Engineer: The target is Prefoldin subunit 5 from Pancrustacea: MSQEASVKSSPQSQVINLATLPNLNLQQLTMFKQQLDQELGVFQDSLHTLKIAQSRFQESGSCLEKITSDTEGSEILVPLTGSMYVTGKLADANNVIVDIGTGYYAEKRIEDAKDYFKRKVEYVTEQMEKIQQVGIERTKLREATMDIIEARIQPSNWDARGKR

The starting minibinder is: MSEAVVYPPVELDTGNEIKKLADSLRKYKYKIDKPVKRPNGKKAYLLEIIDLDDPDDRAKLVLSEKDVKKLAKALQ

This is the structural model for those sequences.
Amino acid sequence: MSQEASVKSSPQSQVINLATLPNLNLQQLTMFKQQLDQELGVFQDSLHTLKIAQSRFQESGSCLEKITSDTEGSEILVPLTGSMYVTGKLADANNVIVDIGTGYYAEKRIEDAKDYFKRKVEYVTEQMEKIQQVGIERTKLREATMDIIEARIQPSNWDARGKR
Amino acid sequence: MSEAVVYPPVELDTGNEIKKLADSLRKYKYKIDKPVKRPNGKKAYLLEIIDLDDPDDRAKLVLSEKDVKKLAKALQ
């Protein structure tokens, strides 16, 4: 994963990282901190969306684990809207209909459906991990940026934009 | 994300359950997709029910042709 910061925030530096942060003036540091805050917000929104998707795939997989060959013909509660239910009998313990997105449905054998949702969980988990890794790096950079800003504006640092 | 939902085929064996479902369809928006032909030769119908006041509160059911016919009579 590239760690590069926005090239557009510093014309003398193509990369903003922990080693190049002290080269920025106070105005550049403040703008960079704002950019980092925005990026971290986007990452958190993406993680929230992915957590919802992950939970839904996990729930679907968990429901499939409850369907066994000896449950065929068993009475089940089928949820409706408004917290209402109807009672039905499981007509087929070997196949399910899966909503695969965008209005398409596929009938799958139970084992194929379990594998489908397992792979979806694995994929979403991998995407979340990638975002979390970048988020950790951005958080470190944000904290370092704040430390430098605070050091330059302390009252004992009269020439905070200069050399200390 | 609509793709996370799994619907086992079920049979609604009593008129009371058909009546409950019909009442739900009168109250909420619903849609019946074209049937899915199953490997056993029977048709399965997908019914979706949506609460327009809370669109995330929706239900999907897989019904046999027998139950769809019973439901259609109850809605008339």

Analyst: Every gain, loss or unchanged result here, like every structure, is a computational estimate rather than a measurement.

Engineer: Can I order V6→L + E11→L + E17→T + K60→Y without worrying about losing binding?

Analyst: No, predicted binding drops. In the starting binder, V6 rests against target S60, L64, V96 and F117, while K60 forms a salt bridge with target D99. Tyrosine cannot keep that charge pair, but the variant has no reliable pose to show which swap matters.

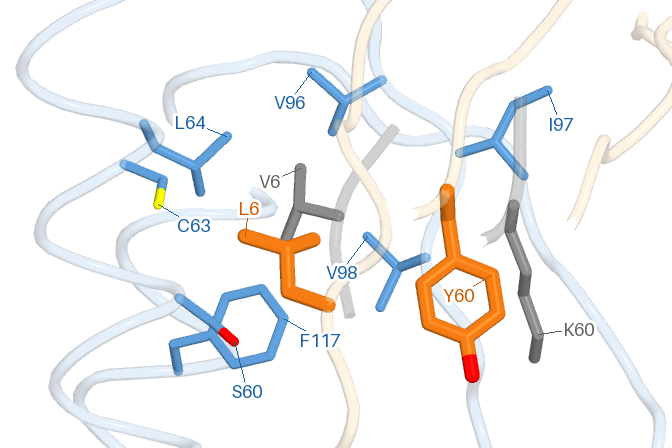
V6→L and K60→Y near target S60, L64, V96 and F117, with old side chains gray, new ones orange and target residues blue. Dashes in these pictures mark polar contacts in a single prediction; a bond that most other predictions lack is treated as absent in the text.

Engineer: Quick question: does K20→L + A44→V + L61→R + V62→I make it bind better?

Analyst: No, it is predicted to bind worse. Binder L61 lies against target V78 and L80, a greasy patch that probably suits charged arginine poorly. That is only an inference, since this four-swap variant cannot be placed with confidence.

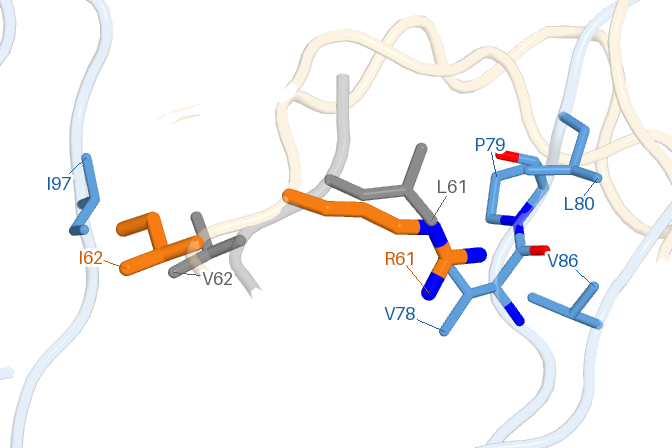
L61→R and V62→I, laid onto the earlier pose, near target V78, L80 and I97.

Engineer: Give a verdict on E3→L + V5→I + V62→G: tighter, looser or the same?

Analyst: Looser, as modelled. Binder V62 contacts target I97, and glycine would remove that side chain and may destabilize its strand. The new pose is too uncertain to confirm this.

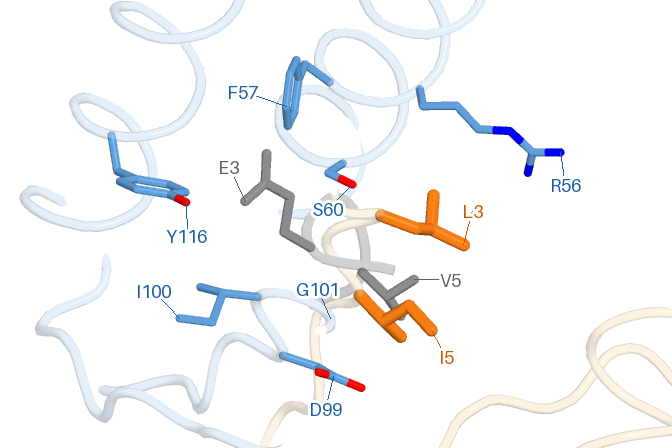
E3→L and V5→I near target R56, F57, S60 and D99.

Engineer: Would you keep V5→S + V10→I or drop it?

Analyst: Keep it; predicted binding improves, making this the template, the design later swaps build on. Binder S5 retains the backbone pairing with target D99, and adds a backbone hydrogen bond to target S60 and contact with F117. Binder I10 meets target I76 and V78, as valine did. The visible gains are at position 5, though neither swap is isolated.

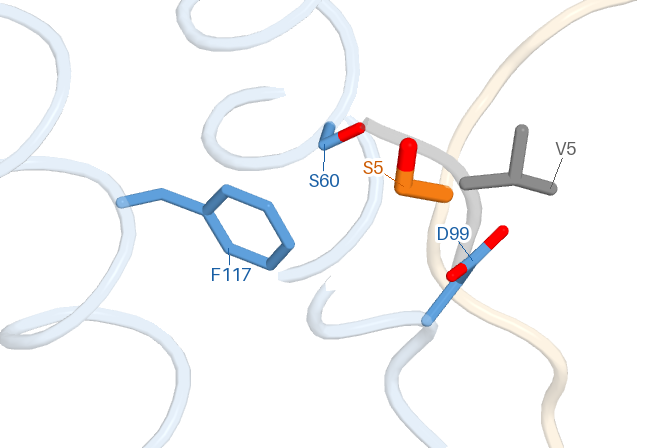
V5→S with target S60, D99 and F117.

Engineer: Say whether I49→V + D51→K hurts or helps.

Analyst: It hurts predicted binding. Binder I49 leans on target T81, which the shorter valine hardly reaches, while position 51 only grazes it with either charge. Binder D57 also loses its hydrogen bond to target G82, suggesting a poorer fit along this stretch.

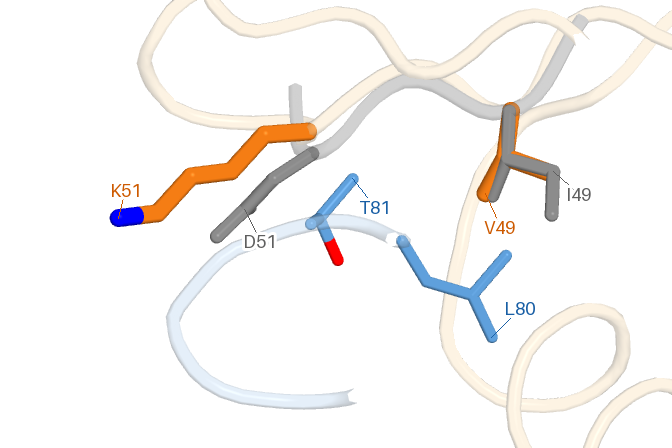
I49→V and D51→K beside target L80 and T81.

Engineer: Would P9→K + P35→I help or hurt the interaction?

Analyst: Help, by the prediction, and it becomes the template. Binder K9 keeps the backbone bond to target A91, lies along N95 and I97, and forms salt bridges with the acidic D92 and E107. Binder I35 reaches target Y105, where proline had no lasting contact. Together these apparently outweigh losses such as binder R38's bridge to target D92.

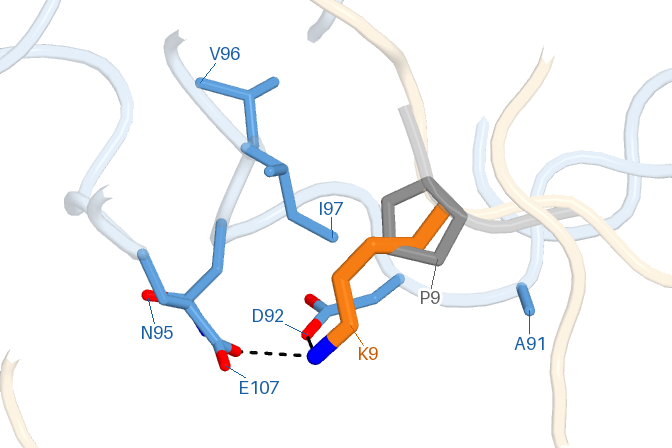
P9→K among target A91, D92, N95, I97 and E107.

Engineer: Can I order M1→I + D57→Y without losing binding?

Analyst: No, expect binding to fall. Binder position 1 makes no stable contact either way. Binder Y57 stays against target T81, but its hydrogen bond moves from the target backbone at G82 to L80. Contacts even appear elsewhere, so they don't readily explain the drop.

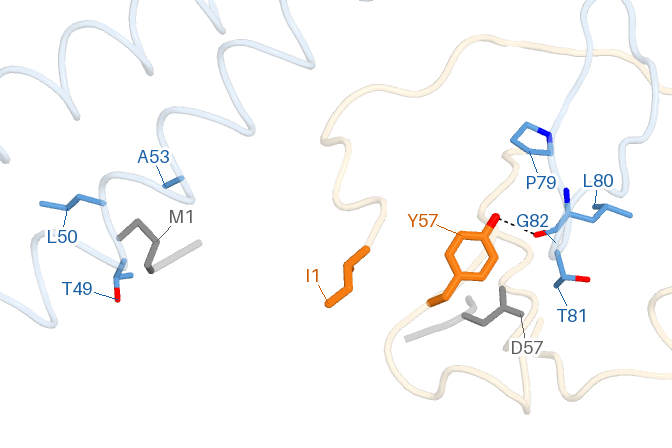
D57→Y and M1→I with target A53, L80, T81 and G82.

Engineer: Does L46→H + D57→N make it bind better?

Analyst: No, computed binding is far worse, with no dependable pose. In the template, binder L46 sits against target Y105, and binder D57 bonds to the backbone of target G82. A more polar histidine may spoil the first contact, but either swap could be responsible.

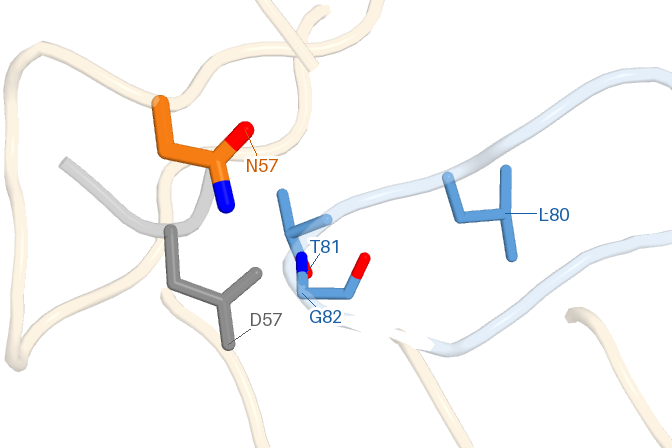
D57→N near target L80, T81 and G82.

Engineer: Your verdict on L21→I + A44→S + D57→E + L61→F?

Analyst: Tighter in the prediction, so all four enter the template. Binder F61 covers target V78 and L80, where the previous template's leucine reached only V78, and binder I21 adds target V86. Binder S44 has no stable contact, and E57 gives up the bond to target G82. Fuller coverage of the hydrophobic patch plausibly explains the gain.

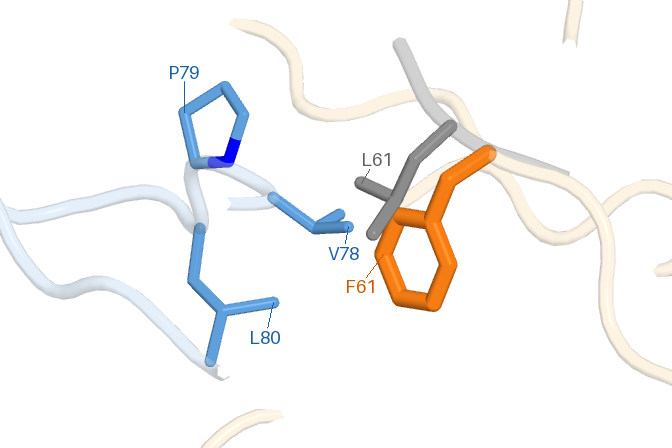
L61→F beside target V78, P79 and L80.

Engineer: Keep or drop K9→G + I21→E?

Analyst: Drop it; predicted binding suffers badly, and no trustworthy pose emerges. Glycine cannot form binder K9's bridges to target D92 and E107, while glutamate would put a charge against hydrophobic target L80 and V86. Both could be costly.

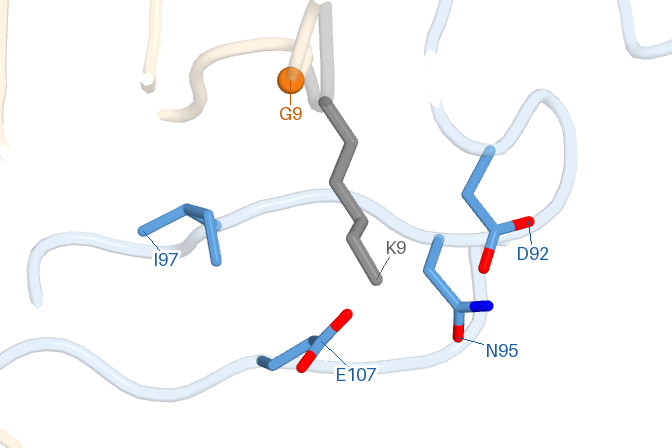
K9→G with target D92, N95, I97 and E107.

Engineer: Say whether M1→G + A4→G + T14→S hurts or helps.

Analyst: It helps modelled binding and becomes the template. Binder G1 makes a backbone hydrogen bond to target R56, and binder G4 bonds to target S60 and D99. Binder E3 trades its bridge with target R56 for contact with F57, I100 and G101. Glycine's small size and flexibility may let this end settle closer. Binder position 14 stays unengaged.

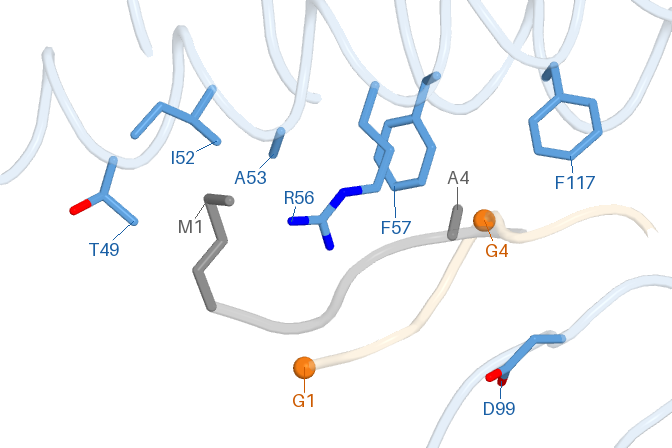
A4→G and M1→G near target R56, F57 and D99.

Engineer: Would E3→R + D13→W + L46→Y + I49→Y help or hurt?

Analyst: Hurt, with a large predicted loss. Binder E3 hydrogen-bonds to target Y116 and pairs with target K120; arginine loses both and brings a positive charge near that lysine. The three aromatics add contacts without rescuing the variant. Charge reversal is a likely contributor, though it isn't tested alone.

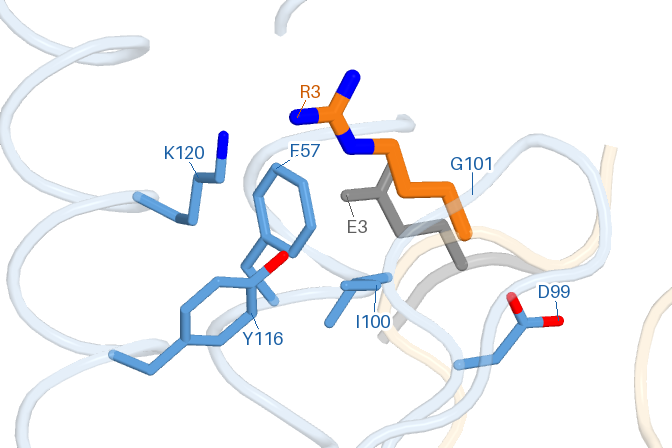
E3→R among target F57, G101, Y116 and K120.

Engineer: Is E17→Q + Y28→S + I35→F + I49→Y safe to order?

Analyst: No, binding is expected to fall sharply. Binder S28 loses tyrosine's contact with target T81. Binder Q17 still bonds to target T87, but binder D13 loses both its hydrogen bonds there. The larger F35 and Y49 touch more of the target, which apparently doesn't compensate.

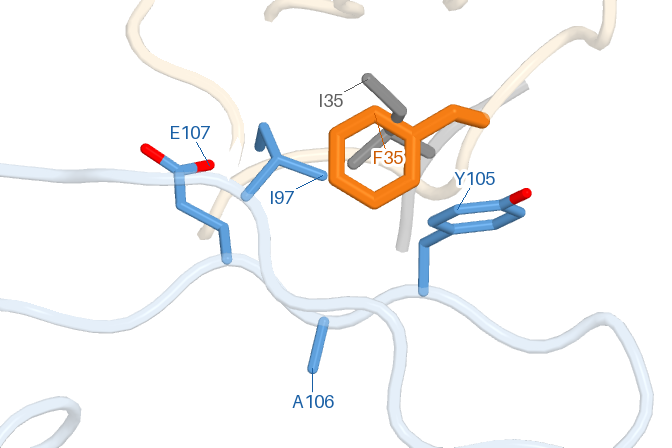
I35→F with target I97, Y105, A106 and E107.

Engineer: Quick question: does S2→P + S24→L improve binding?

Analyst: No, predicted binding stays about the same, and the template stands. Binder L24 gains packing against target L80, T81 and M84. However, binder P2 lacks serine's hydrogen bond to target D99, and binder Y28 leaves target T81, so the effects may cancel.

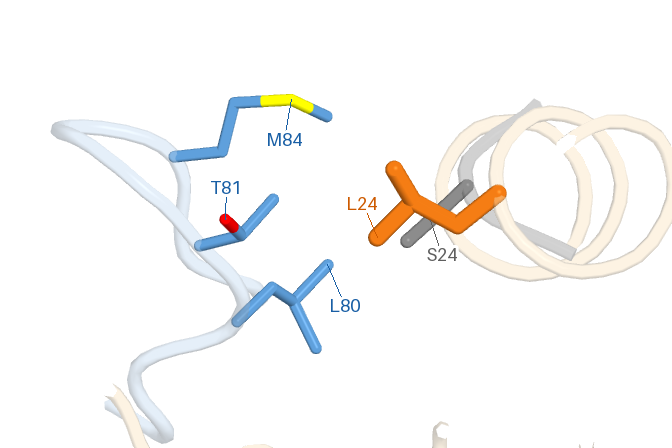
S24→L beside target L80, T81 and M84.

Engineer: Tighter, looser or the same for L25→K + V68→G?

Analyst: Much looser, as computed, and the pose shifts. Neither binder position holds the target before or after. Both lie in helices, so replacing hydrophobic residues with a charge and a helix-weakening glycine may disturb the binder's own fold.

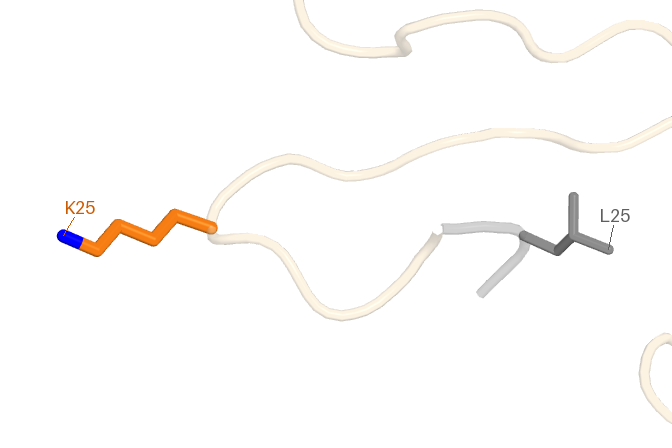
L25→K, with the old binder laid onto the new pose and no target residue near enough to draw.

Engineer: Would you keep K42→E + E65→S?

Analyst: Drop it; modelled binding suffers. Neither original residue has a stable target contact. Binder E42 now brushes target E107, and binder R38 loses its backbone bond to that residue. Repulsion between the acids is possible, but the evidence is thin.

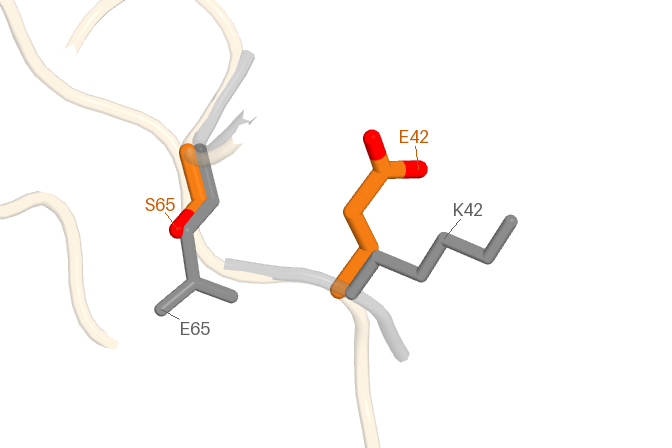
K42→E and E65→S, with no target residue near enough to draw.

Engineer: Say whether S5→P + V6→A + L46→T + K60→R hurts or helps.

Analyst: It hurts predicted binding greatly. Binder A6 keeps target F117 but no longer reaches V96. Binder R60 loses lysine's hold on target Y105 and approaches the similarly charged target R56. Binder P5 still pairs with target D99 and binder T46 adds a bond to Y105, so lost packing and repulsion are plausible causes.

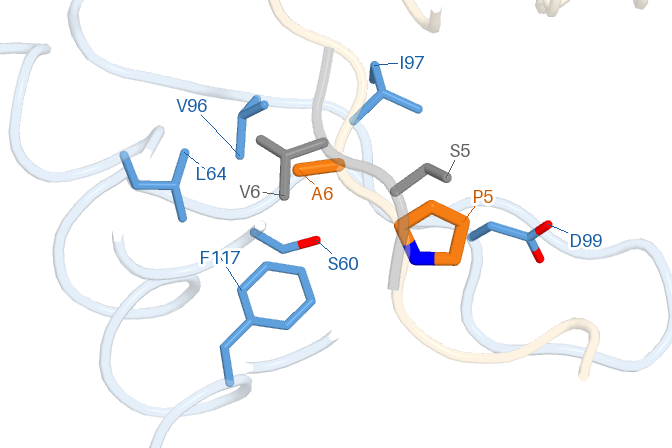
V6→A and S5→P near target V96, D99 and F117.

Engineer: Would L25→K + R38→N help or hurt?

Analyst: Hurt, and heavily, in the prediction. Binder R38 hydrogen-bonds to target N95 and E107 and lies against R109, all of which the shorter asparagine loses. L25→K again makes no contact. Both rounds containing it fare badly, suggesting a structural role for the leucine without proving one.

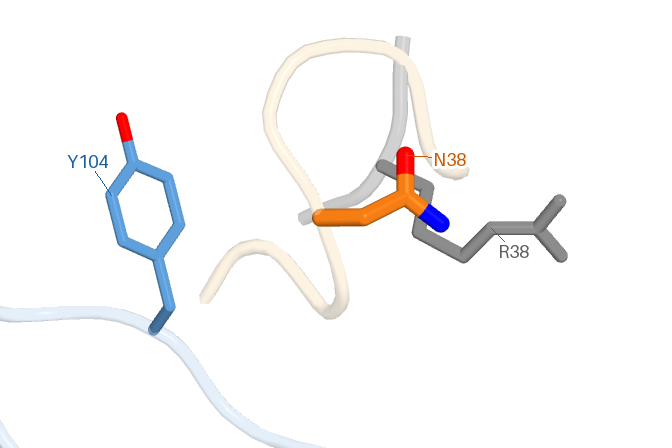
R38→N near target Y104, with the old binder laid onto the new pose.

Engineer: Can I order S2→P + S64→V without losing binding?

Analyst: Yes, binding is predicted to hold steady, though the template stays unchanged. Binder P2 exchanges the hydrogen bond to target D99 for contact with R56, and binder V64 only skims target A91. It looks like an even trade.

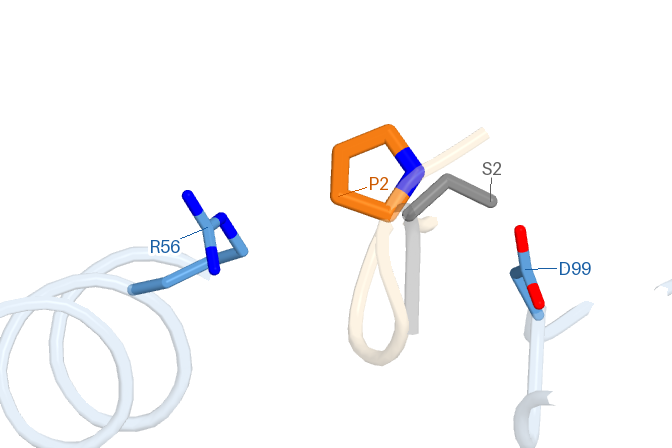
S2→P with target R56 and D99.

Engineer: Which design comes out best overall?

Analyst: The template carrying M1→G + A4→G + V5→S + P9→K + V10→I + T14→S + L21→I + P35→I + A44→S + D57→E + L61→F. Its predicted binding is far better than the start's, and its interface is confidently modelled.

Its sequence is: GSEGSVYPKIELDSGNEIKKIADSLRKYKYKIDKIVKRPNGKKSYLLEIIDLDDPDERAKFVLSEKDVKKLAKALQ

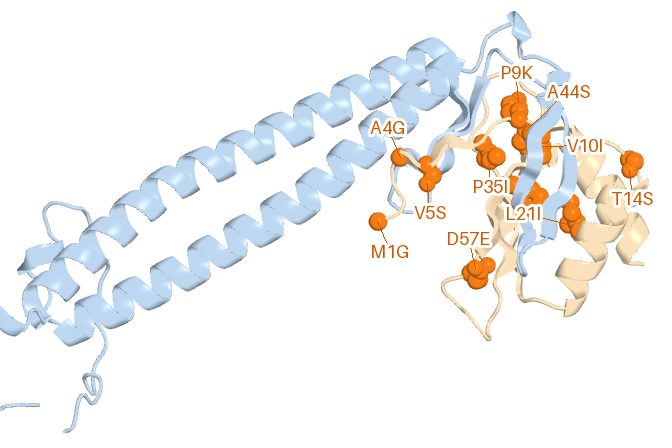
The final complex, with the target pale blue, the binder pale orange and side chains that differ from the start as orange spheres.

Engineer: So what does this target want from a binder?

Analyst: The predictions favor extended backbone pairing: binder G4, S5, Y7, K9, E11 and D13 run along target D99, I97, A91, K89 and T87, while binder V36 pairs with target Y105 and E107. Small residues at binder positions 1, 4 and 5 appear to suit this arrangement.

They also favor complementary charges, with an acid at binder position 3 for target K120 and lysine at 9 for target D92 and E107. The long side chains of binder R38 and K60 supply hydrogen bonds to target N95 and Y105, respectively.

Hydrophobic side chains carry much of the rest: binder V6 on target V96 and F117, binder I21 on target V86, binder F61 on target V78 and L80, and binder I35, L46 and V62 around target I97 and Y105. Binder Y28 and I49 cover target T81.

Because the swaps come in groups, individual lessons remain inferences. Still, the predictions argue against reversing the charge at binder position 3, putting charges at 21, 25 or 61, shrinking 6, 28, 49 or 62, and adding bulky aromatics merely to touch more of the target.